User: An arginine sits in a loop of my target, an HTH arsR-type domain-containing protein from Pseudomonadota. How does this antibody Fv meet it and the surrounding surface?

Target: MEDKYVIKALAALAQPNRLQIFRLLVVKGAEGLTPALIAEELGMPANTLSFHLKELMHADLISQERSGRMAFPQISRHFS

Starting Fv: VH: QVQLQQSGAELVKPGASVKLSCKASGYTFTDHDMNWVRQRPEQGLEWIGWIDPKDGETQYNEKFKGKATLTTDTSSSTAYMQLSRLTSEDSAVYFCARLSESYSYDYWGQGTLVTVSA VL: DIVMTQSPATLSVTPGDRVSLSCRASQSISYYLHWYQQKSHESPRLLIKYAKFLLSGIPSRFSGSGSGSDFTLSINSVEPEDVGVYYCQNYSNDRATFGAGTKLELK

This is the structural model for those sequences.
């Protein structure tokens, strides 16, 4: 993995909310967690969660999987 | 406050059609799919279908294809369901219900009674 | 298509009883199971979302558990006002499915 991607990933995880989200997705993400369910599990406001999910996606740490119109943030495939 | 106000009871003859309405207030109408649910006397809840007010996309329970037609008027924040070729089996209470971001039905209309009687 | 099976169909109870209502999905639905209460002549009311999260204003005697395909709604001490029909519901593949309901009634 190139250094710029590692630094980008570390920068994205250097925030308590994003680290908490990432840990949840590592443990439970394969079961399919919608943003609304993540917000409930973490007790995080929806707008705060939305912001942090975008930051994690920008860093390629998570991607969005779909089942019909339902969307599920998941750990990016290169971490599996 | 979110409210779903449904049209009044209908008494109709077999073979007729009816158009039920569900007026939404207290939220952005185009942000949530509107769903319709049937409940026949002493029976459970049956999902009929949904409509996305943003673009008019619909999905129907196969059981209700050809029976129910869902539409919306975004200028009045109103969803409609037309039921066609009514029979006594269509006598029921019909609810509208808003789909939440959790994919649950967090707000329901009061229901519209449709009675199909010869 | 997902089939939701609720049992029992009717549950007769005495106030103060602890009760459990079952909902089983025909395939895994993860945590995407919601519970509703419908009292006589009323619209359904959302009680629990995502199997276990109570809606605001729902008494703490209600709880939900389960994941995957087996789910339980529990009332730890039934009150007379809990009489009604309880439905589980799932949304999958752009379709909603309700269970047939469990009627809770007093002896």
């Amino acid at each position: 993995m190139e250094d710029k991607y590692v630094i980008k990933a570390l920068a994205a995880l250097a925030q308590p909310n994003r680290l908490q989200i990432f840990r949840l997705l590592v443990v439970k993400g394969a079961e399919g967690l919608t943003p609304a369910l993540i917000a409930e599990e973490l007790g995080m406001p929806a707008n705060t969660l939305s912001f942090h999910l975008k930051e994690l996606m920008h860093a390629d740490l998570i991607s969005q999987e779909r089942s019909g119109r339902m969307a599920f943030p998941q750990i990016s495939r290169h971490f599996s | 406050q979110v409210q779903l106000q449904q049209s009044g009871a209908e008494l109709v003859k077999p073979g007729a059609s009816v158009k039920l309405s569900c007026k939404a207030s207290g939220y952005t109408f185009t942000d949530h799919d509107m769903n319709w649910v049937r409940q026949r006397p002493e029976q459970g809840l049956e999902w009929i279908g949904w409509i996305d007010p943003k673009d008019g996309e619909t999905q129907y329970n196969e059981k209700f294809k050809g029976k129910a037609t869902l539409t919306t008027d975004t200028s009045s924040s109103t969803a409609y369901m037309q039921l066609s070729r009514l029979t006594s089996e269509d006598s029921a209470v019909y609810f509208c219900a808003r789909l939440s971001e959790s994919y649950s039905y967090d707000y329901w209309g009061q229901g519209t009674l449709v009675t199909v009687s010869a | 298509d997902i089939v939701m099976t609720q049992s029992p169909a009717t549950l007769s109870v005495t106030p103060g009883d602890r009760v459990s209502l079952s909902c089983r999905a025909s395939q895994s639905i993860s945590y995407y199971l919601h519970w509703y209460q419908q009292k006589s002549h009323e619209s359904p009311r959302l009680l629990i979302k995502y199997a276990k999260f109570l809606l605001s204003g729902i008494p703490s005697r209600f709880s939900g558990s389960g994941s995957g395909s087996d789910f339980t709604l529990s009332i730890n001490s039934v009150e007379p006002e809990d009489v009604g029909v309880y439905y589980c519901q799932n949304y999958s593949n752009d379709r909603a499915t309700f269970g047939a309901g469990t009627k809770l009634e007093l002896k």

Advisor: The structures and binding effects here, however plausible, are computed rather than measured. Numbering is sequential along each chain; H: and L: mark the antibody's heavy and light chains, and target residues have no prefix.

That arginine, Arg69, forms salt bridges with H:Asp33 and H:Asp52 and rests against H:Trp50. Antibody tyrosines surround neighbouring Met70, while the light chain covers the stretch from Glu31 to Glu41.

User: With this as the parent, what consequence do H:Asp33Leu, L:Tyr50Ser and L:Phe53Tyr have for binding?

Advisor: Predicted binding becomes much weaker. In the parent, H:Asp33 pairs with Arg69, L:Tyr50 hydrogen-bonds to Thr34 and covers Ala36 and Leu37, and L:Phe53 lies against Glu40 and Glu41. The variant has no reliable pose, so its contacts are unknown, but losing a charge and a large ring could both hurt.

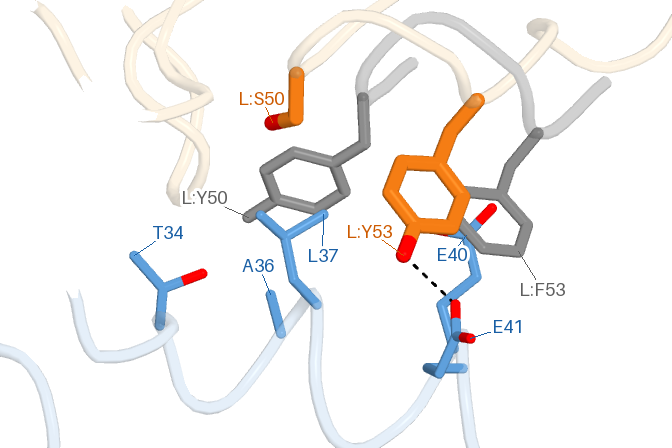
L:Phe53Tyr and L:Tyr50Ser near Thr34, Leu37, Glu40 and Glu41, with old side chains gray, new ones orange and target residues blue. Each close-up shows one of several predicted models, with close polar atoms joined by dashes; the text follows the consensus of the predictions, so the two can differ.

User: Do L:Tyr31Lys, L:Tyr50Trp and L:Phe53Ile leave binding unchanged?

Advisor: No, predicted binding goes down sharply, and the antibody cannot be placed with confidence. The parent's L:Tyr31 hydrogen-bonds to Glu31 and touches Leu33 and Leu37. Reshaping it along with the other two rings may spoil the fit around the Leu37 helix.

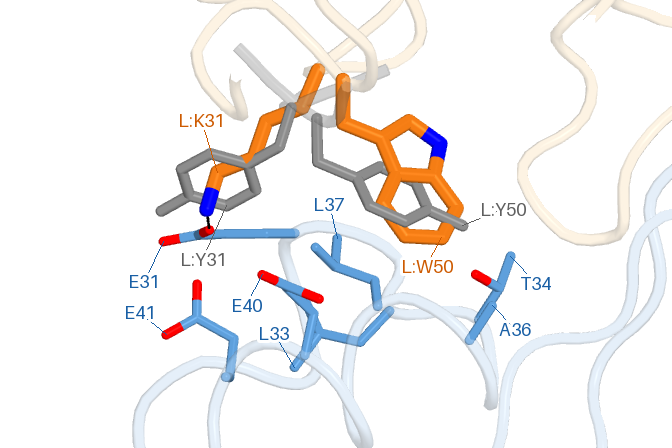
L:Tyr50Trp and L:Tyr31Lys beside Glu31, Leu33, Thr34 and Leu37.

User: Is binding preserved with H:Tyr103Leu, L:Lys52Arg and L:Phe53Tyr?

Advisor: No, it is predicted to be greatly reduced. Originally H:Tyr103 leans on Met70 and L:Lys52 forms a salt bridge with Glu41. Arginine keeps that charge, so altered shape is a plausible cause, but without a dependable pose no single mutation can be blamed.

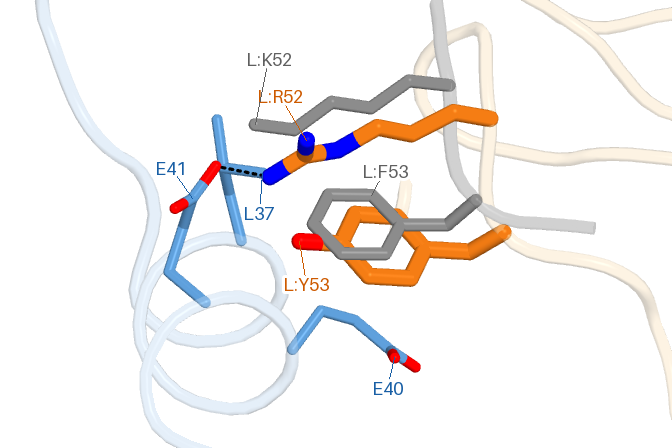
L:Phe53Tyr and L:Lys52Arg beside Leu37, Glu40 and Glu41.

User: What do H:Trp50Asp, L:Ser30His and L:Asn93Gly do to binding?

Advisor: Predicted binding becomes stronger, and this variant becomes the parent. H:Asp50 forms a salt bridge with Arg69 where tryptophan only rested against it. L:His30 lies against Glu31, replacing serine's hydrogen bond to its backbone. L:Asn93 grazed Ser67, whereas glycine bonds backbone to backbone with Arg69.

Nearby, H:Glu57 and H:Gln59 engage Arg69, and H:Tyr103 bonds to the Ala71 backbone, although H:Asp52 loses its salt bridge and L:Tyr32 loses some contact with Gly32 and Thr34. A better fit around Arg69 may explain the gain, but the mutations share the credit.

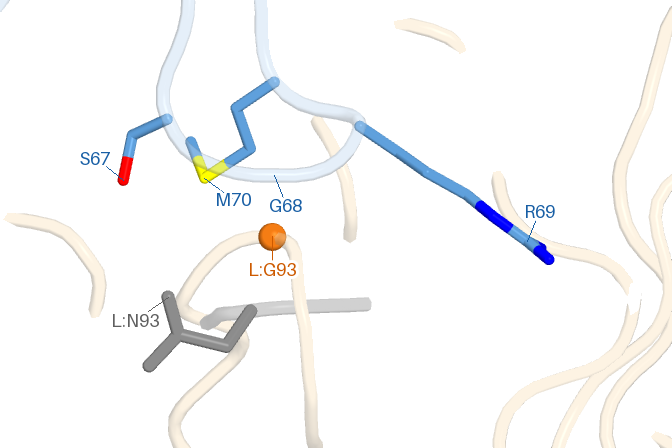
L:Asn93Gly beside Ser67, Gly68, Arg69 and Met70.

User: Does L:Tyr31Trp leave the new parent's binding unchanged?

Advisor: Yes, predicted binding is about the same, so the parent stays. Tryptophan gives up the hydrogen bond to Glu31, keeps touching Glu31, Leu33 and Leu37, and reaches Lys28. The broader contact may offset the lost bond.

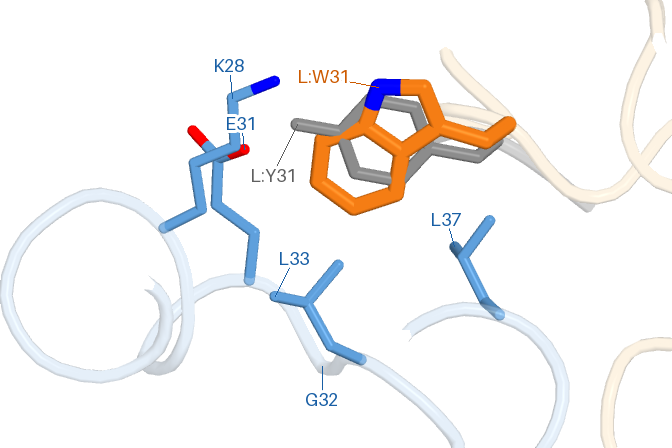
L:Tyr31Trp among Lys28, Glu31, Gly32, Leu33 and Leu37.

User: Is binding preserved in the H:Tyr103Trp variant?

Advisor: No, modelled binding is greatly reduced, with no trustworthy pose. Tyrosine fits against Thr34 and Met70 and hydrogen-bonds to the Ala71 backbone. Tryptophan is bulkier and lacks the hydroxyl, so it probably cannot reproduce that arrangement.

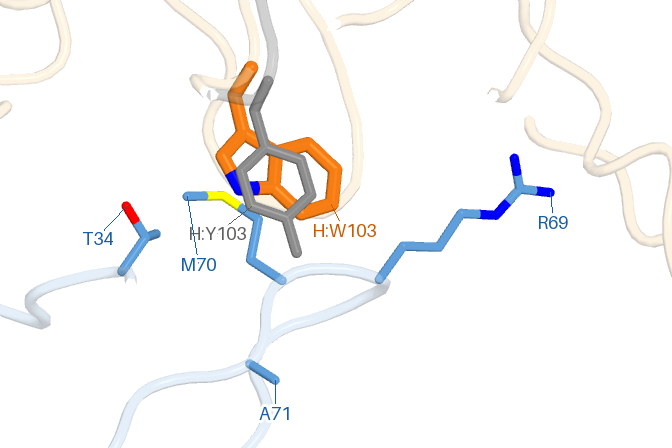
H:Tyr103Trp beside Thr34, Arg69, Met70 and Ala71.

User: What consequence does H:Ser104Thr have?

Advisor: Computed binding becomes stronger, and the mutation is carried forward. Neither residue touches the target steadily, and L:Tyr31 stops packing against Glu31, so the contacts do not explain the gain. Threonine's branched side chain might steady the loop bearing H:Tyr103.

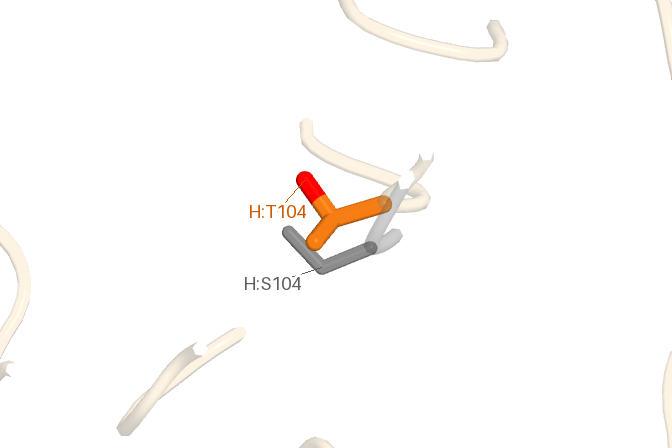
H:Ser104Thr, with no target residue close enough to be drawn.

User: Do H:Asp33Val, H:Ile51Pro, H:Thr58Glu and L:Lys49Arg leave binding unchanged?

Advisor: Yes, predicted binding is essentially unchanged, and none is kept. H:Val33 still touches Arg69 but loses the salt bridge, while H:Asp52 regains its own and H:Asp50 makes further contact, perhaps compensating. L:Arg49 retains lysine's salt bridge to Glu40. H:Ile51 and H:Thr58 only skim Arg69, and their replacements do no more.

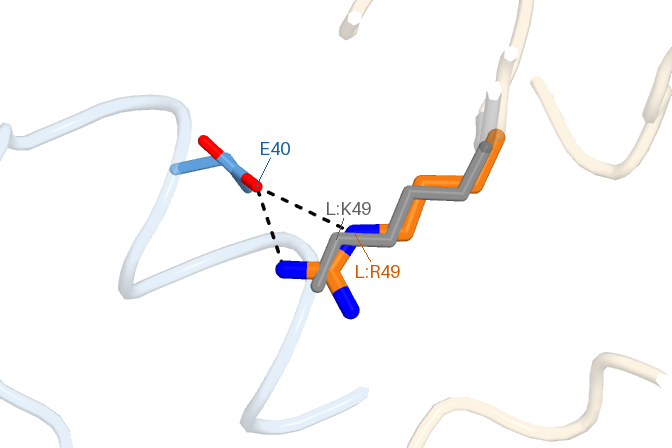
L:Lys49Arg beside Glu40.

User: Is binding preserved with L:Tyr31Trp now that H:Thr104 is present?

Advisor: Yes, it is essentially preserved in the prediction, and the parent stays. Tyrosine bonds to Glu31 and touches Leu37; tryptophan spreads over Glu31, Gly32, Leu33 and Leu37 and bonds to the Gly32 backbone. This looks like an even exchange.

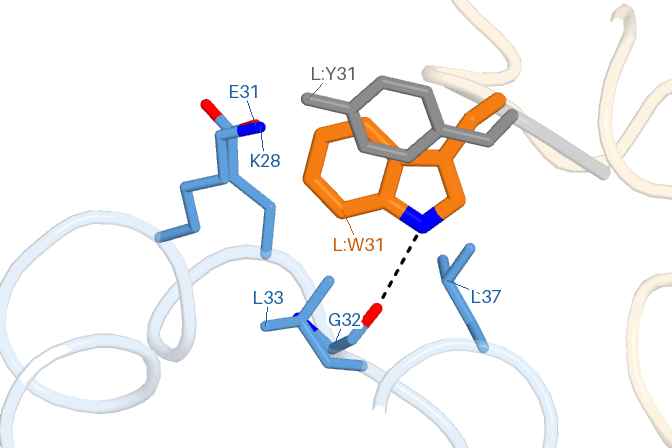
L:Tyr31Trp beside Lys28, Glu31, Gly32, Leu33 and Leu37.

User: What effect does H:Asp52Gly have on binding?

Advisor: Practically none is predicted, and the mutation is not kept. The aspartate only brushes Arg69 in this parent, as does glycine, so there seems little to lose. Elsewhere, L:Asp94 gains a hydrogen bond to the Gly68 backbone without evident benefit.

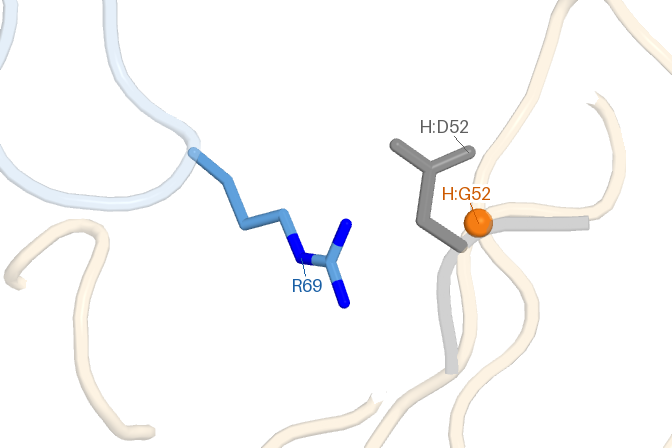
H:Asp52Gly beside Arg69.

User: Does combining H:Asp52Gly, L:Tyr31Trp, L:Leu55Gln and L:Ala96Ser leave binding unchanged?

Advisor: No, predicted binding goes up, making this the parent. L:Trp31 trades tyrosine's bond to Glu31 for one to the Gly32 backbone and covers Lys28, Glu31, Gly32, Leu33 and Leu37. L:Phe53 also reaches Leu37, while L:Lys49 stops packing against Glu40. H:Gly52 remains marginal, and the other two positions have no steady target contact before or after.

Since H:Asp52Gly and L:Tyr31Trp are each neutral alone, the gain may come from their combination or from indirect effects of L:Gln55 and L:Ser96.

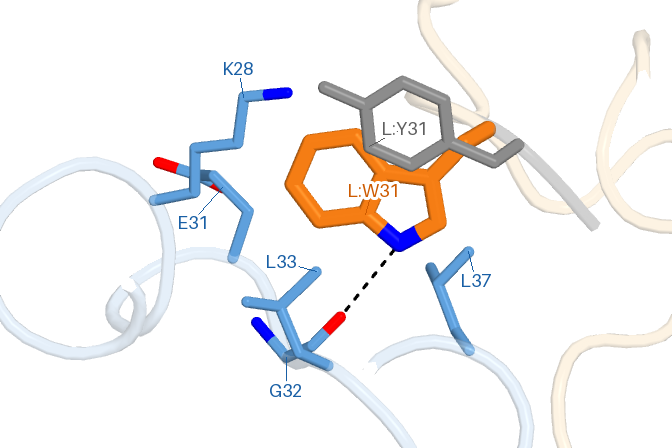
L:Tyr31Trp with Lys28, Glu31, Gly32, Leu33 and Leu37.

User: Is binding preserved with H:Asp55Trp, H:Glu57Ala, L:Tyr50Phe and L:Ser92Thr?

Advisor: No, it is expected to fall steeply, and no reliable pose emerges. In the parent, H:Asp55 hardly meets Arg69, H:Glu57 and L:Ser92 make backbone hydrogen bonds with Arg69 and Ser67 respectively, and L:Tyr50 bonds to Thr34. Phenylalanine lacks the hydroxyl for that bond, which is one possible cause among several.

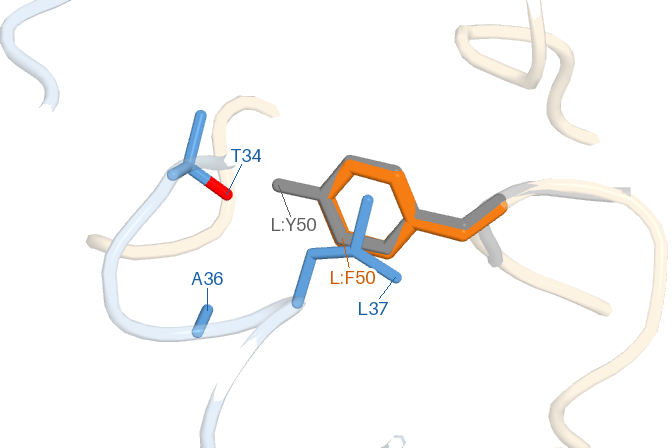
L:Tyr50Phe, laid onto the parent's pose, beside Thr34, Ala36 and Leu37.

User: What consequence do H:Tyr103Met, L:His30Tyr, L:Phe53Tyr and L:Ser92Glu have?

Advisor: Predicted binding becomes far weaker, with placement too uncertain to read new contacts. Methionine lacks the ring and hydroxyl that H:Tyr103 offers Met70 and Ala71. The other mutations may disturb L:His30's bond to Glu31, L:Phe53's fit on the helix, or L:Ser92's approach to Ser67.

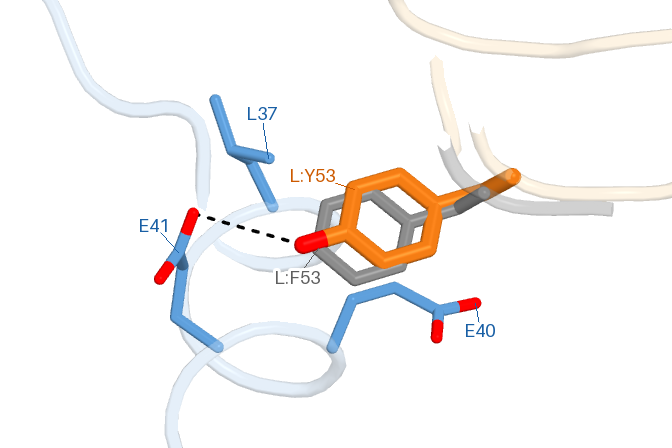
L:Phe53Tyr beside Leu37, Glu40 and Glu41.

User: Do the reversions H:Gly52Asp, L:Trp31Tyr and L:Gly93Asn leave binding unchanged?

Advisor: No, computed binding goes down greatly. L:Asn93 bonds to Ser67 but loses glycine's backbone bond with Arg69. L:Tyr31 bonds to Glu31 instead of Gly32 and covers less surface, while H:Asp52 stays peripheral. The salt bridge from L:Lys52 to Glu41 also disappears, and new bonds from H:Tyr103 and L:Asp94 to the Arg69 backbone apparently do not compensate. The other two swaps are neutral alone in earlier parents, so suspicion falls on losing L:Gly93, though it is not isolated.

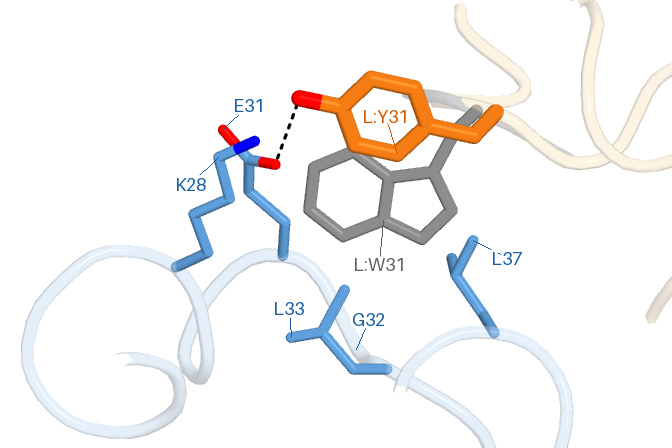
L:Trp31Tyr beside Lys28, Glu31, Gly32, Leu33 and Leu37.

User: Is binding preserved with H:Tyr103Phe, L:Tyr50Phe, L:Phe53Ile and L:Tyr91Phe?

Advisor: No, predicted binding is much reduced. H:Phe103 and L:Phe91 still touch Met70, and L:Phe50 still touches Leu37, but the hydrogen bonds to Ala71 and Thr34 are gone. L:Ile53 reaches Glu40 but no longer Leu37 or Glu41, and the heavy chain loses some contacts with Arg69. The hydroxyls probably matter, although the smaller isoleucine could also contribute.

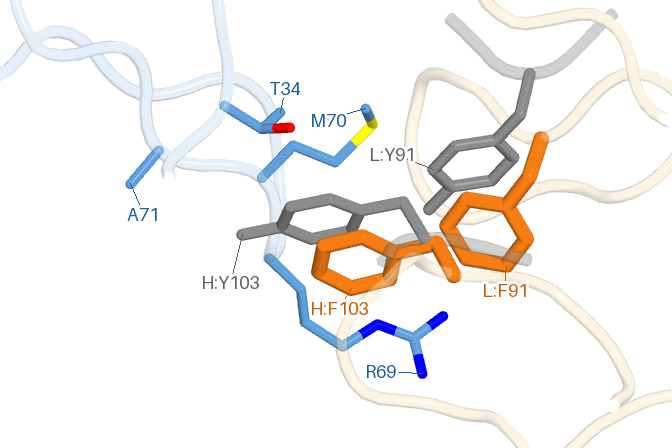
H:Tyr103Phe and L:Tyr91Phe beside Thr34, Arg69, Met70 and Ala71.

User: Which design is best overall, and what does this target want from a binder?

Advisor: The best carries H:Trp50Asp, H:Asp52Gly, H:Ser104Thr, L:Ser30His, L:Tyr31Trp, L:Leu55Gln, L:Asn93Gly and L:Ala96Ser. It is predicted to bind far better than the starting Fv, with a confidently modelled interface.

Its sequence: VH: QVQLQQSGAELVKPGASVKLSCKASGYTFTDHDMNWVRQRPEQGLEWIGDIGPKDGETQYNEKFKGKATLTTDTSSSTAYMQLSRLTSEDSAVYFCARLSESYTYDYWGQGTLVTVSA VL: DIVMTQSPATLSVTPGDRVSLSCRASQSIHWYLHWYQQKSHESPRLLIKYAKFLQSGIPSRFSGSGSGSDFTLSINSVEPEDVGVYYCQNYSGDRSTFGAGTKLELK

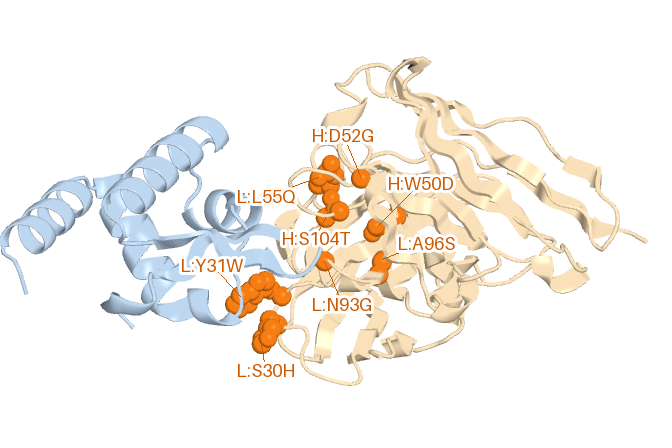
The whole final complex, with the target pale blue, the binder pale orange and side chains that differ from the start as orange spheres.

The predictions favor acidic side chains around Arg69, here H:Asp33 and H:Asp50, with some freedom in which aspartates pair with it, and L:Gly93 against its backbone. They favor tyrosine at H:103, covering Thr34 and Met70 while bonding to Ala71, with threonine next door at H:104. L:Tyr32 and L:Tyr91 complete the aromatic setting for Met70.

Along the helix, the favored design has L:Tyr50 bonding to Thr34, L:Phe53 over Leu37, and L:Lys49 and L:Lys52 facing Glu40 and Glu41. Either tyrosine or tryptophan suits L:31.

The clearest mutation to avoid is H:Tyr103Trp. Every other variant replacing H:Tyr103, L:Tyr50, L:Phe53 or L:Gly93 is also predicted to bind far worse, though each carries several mutations, so those warnings are less certain.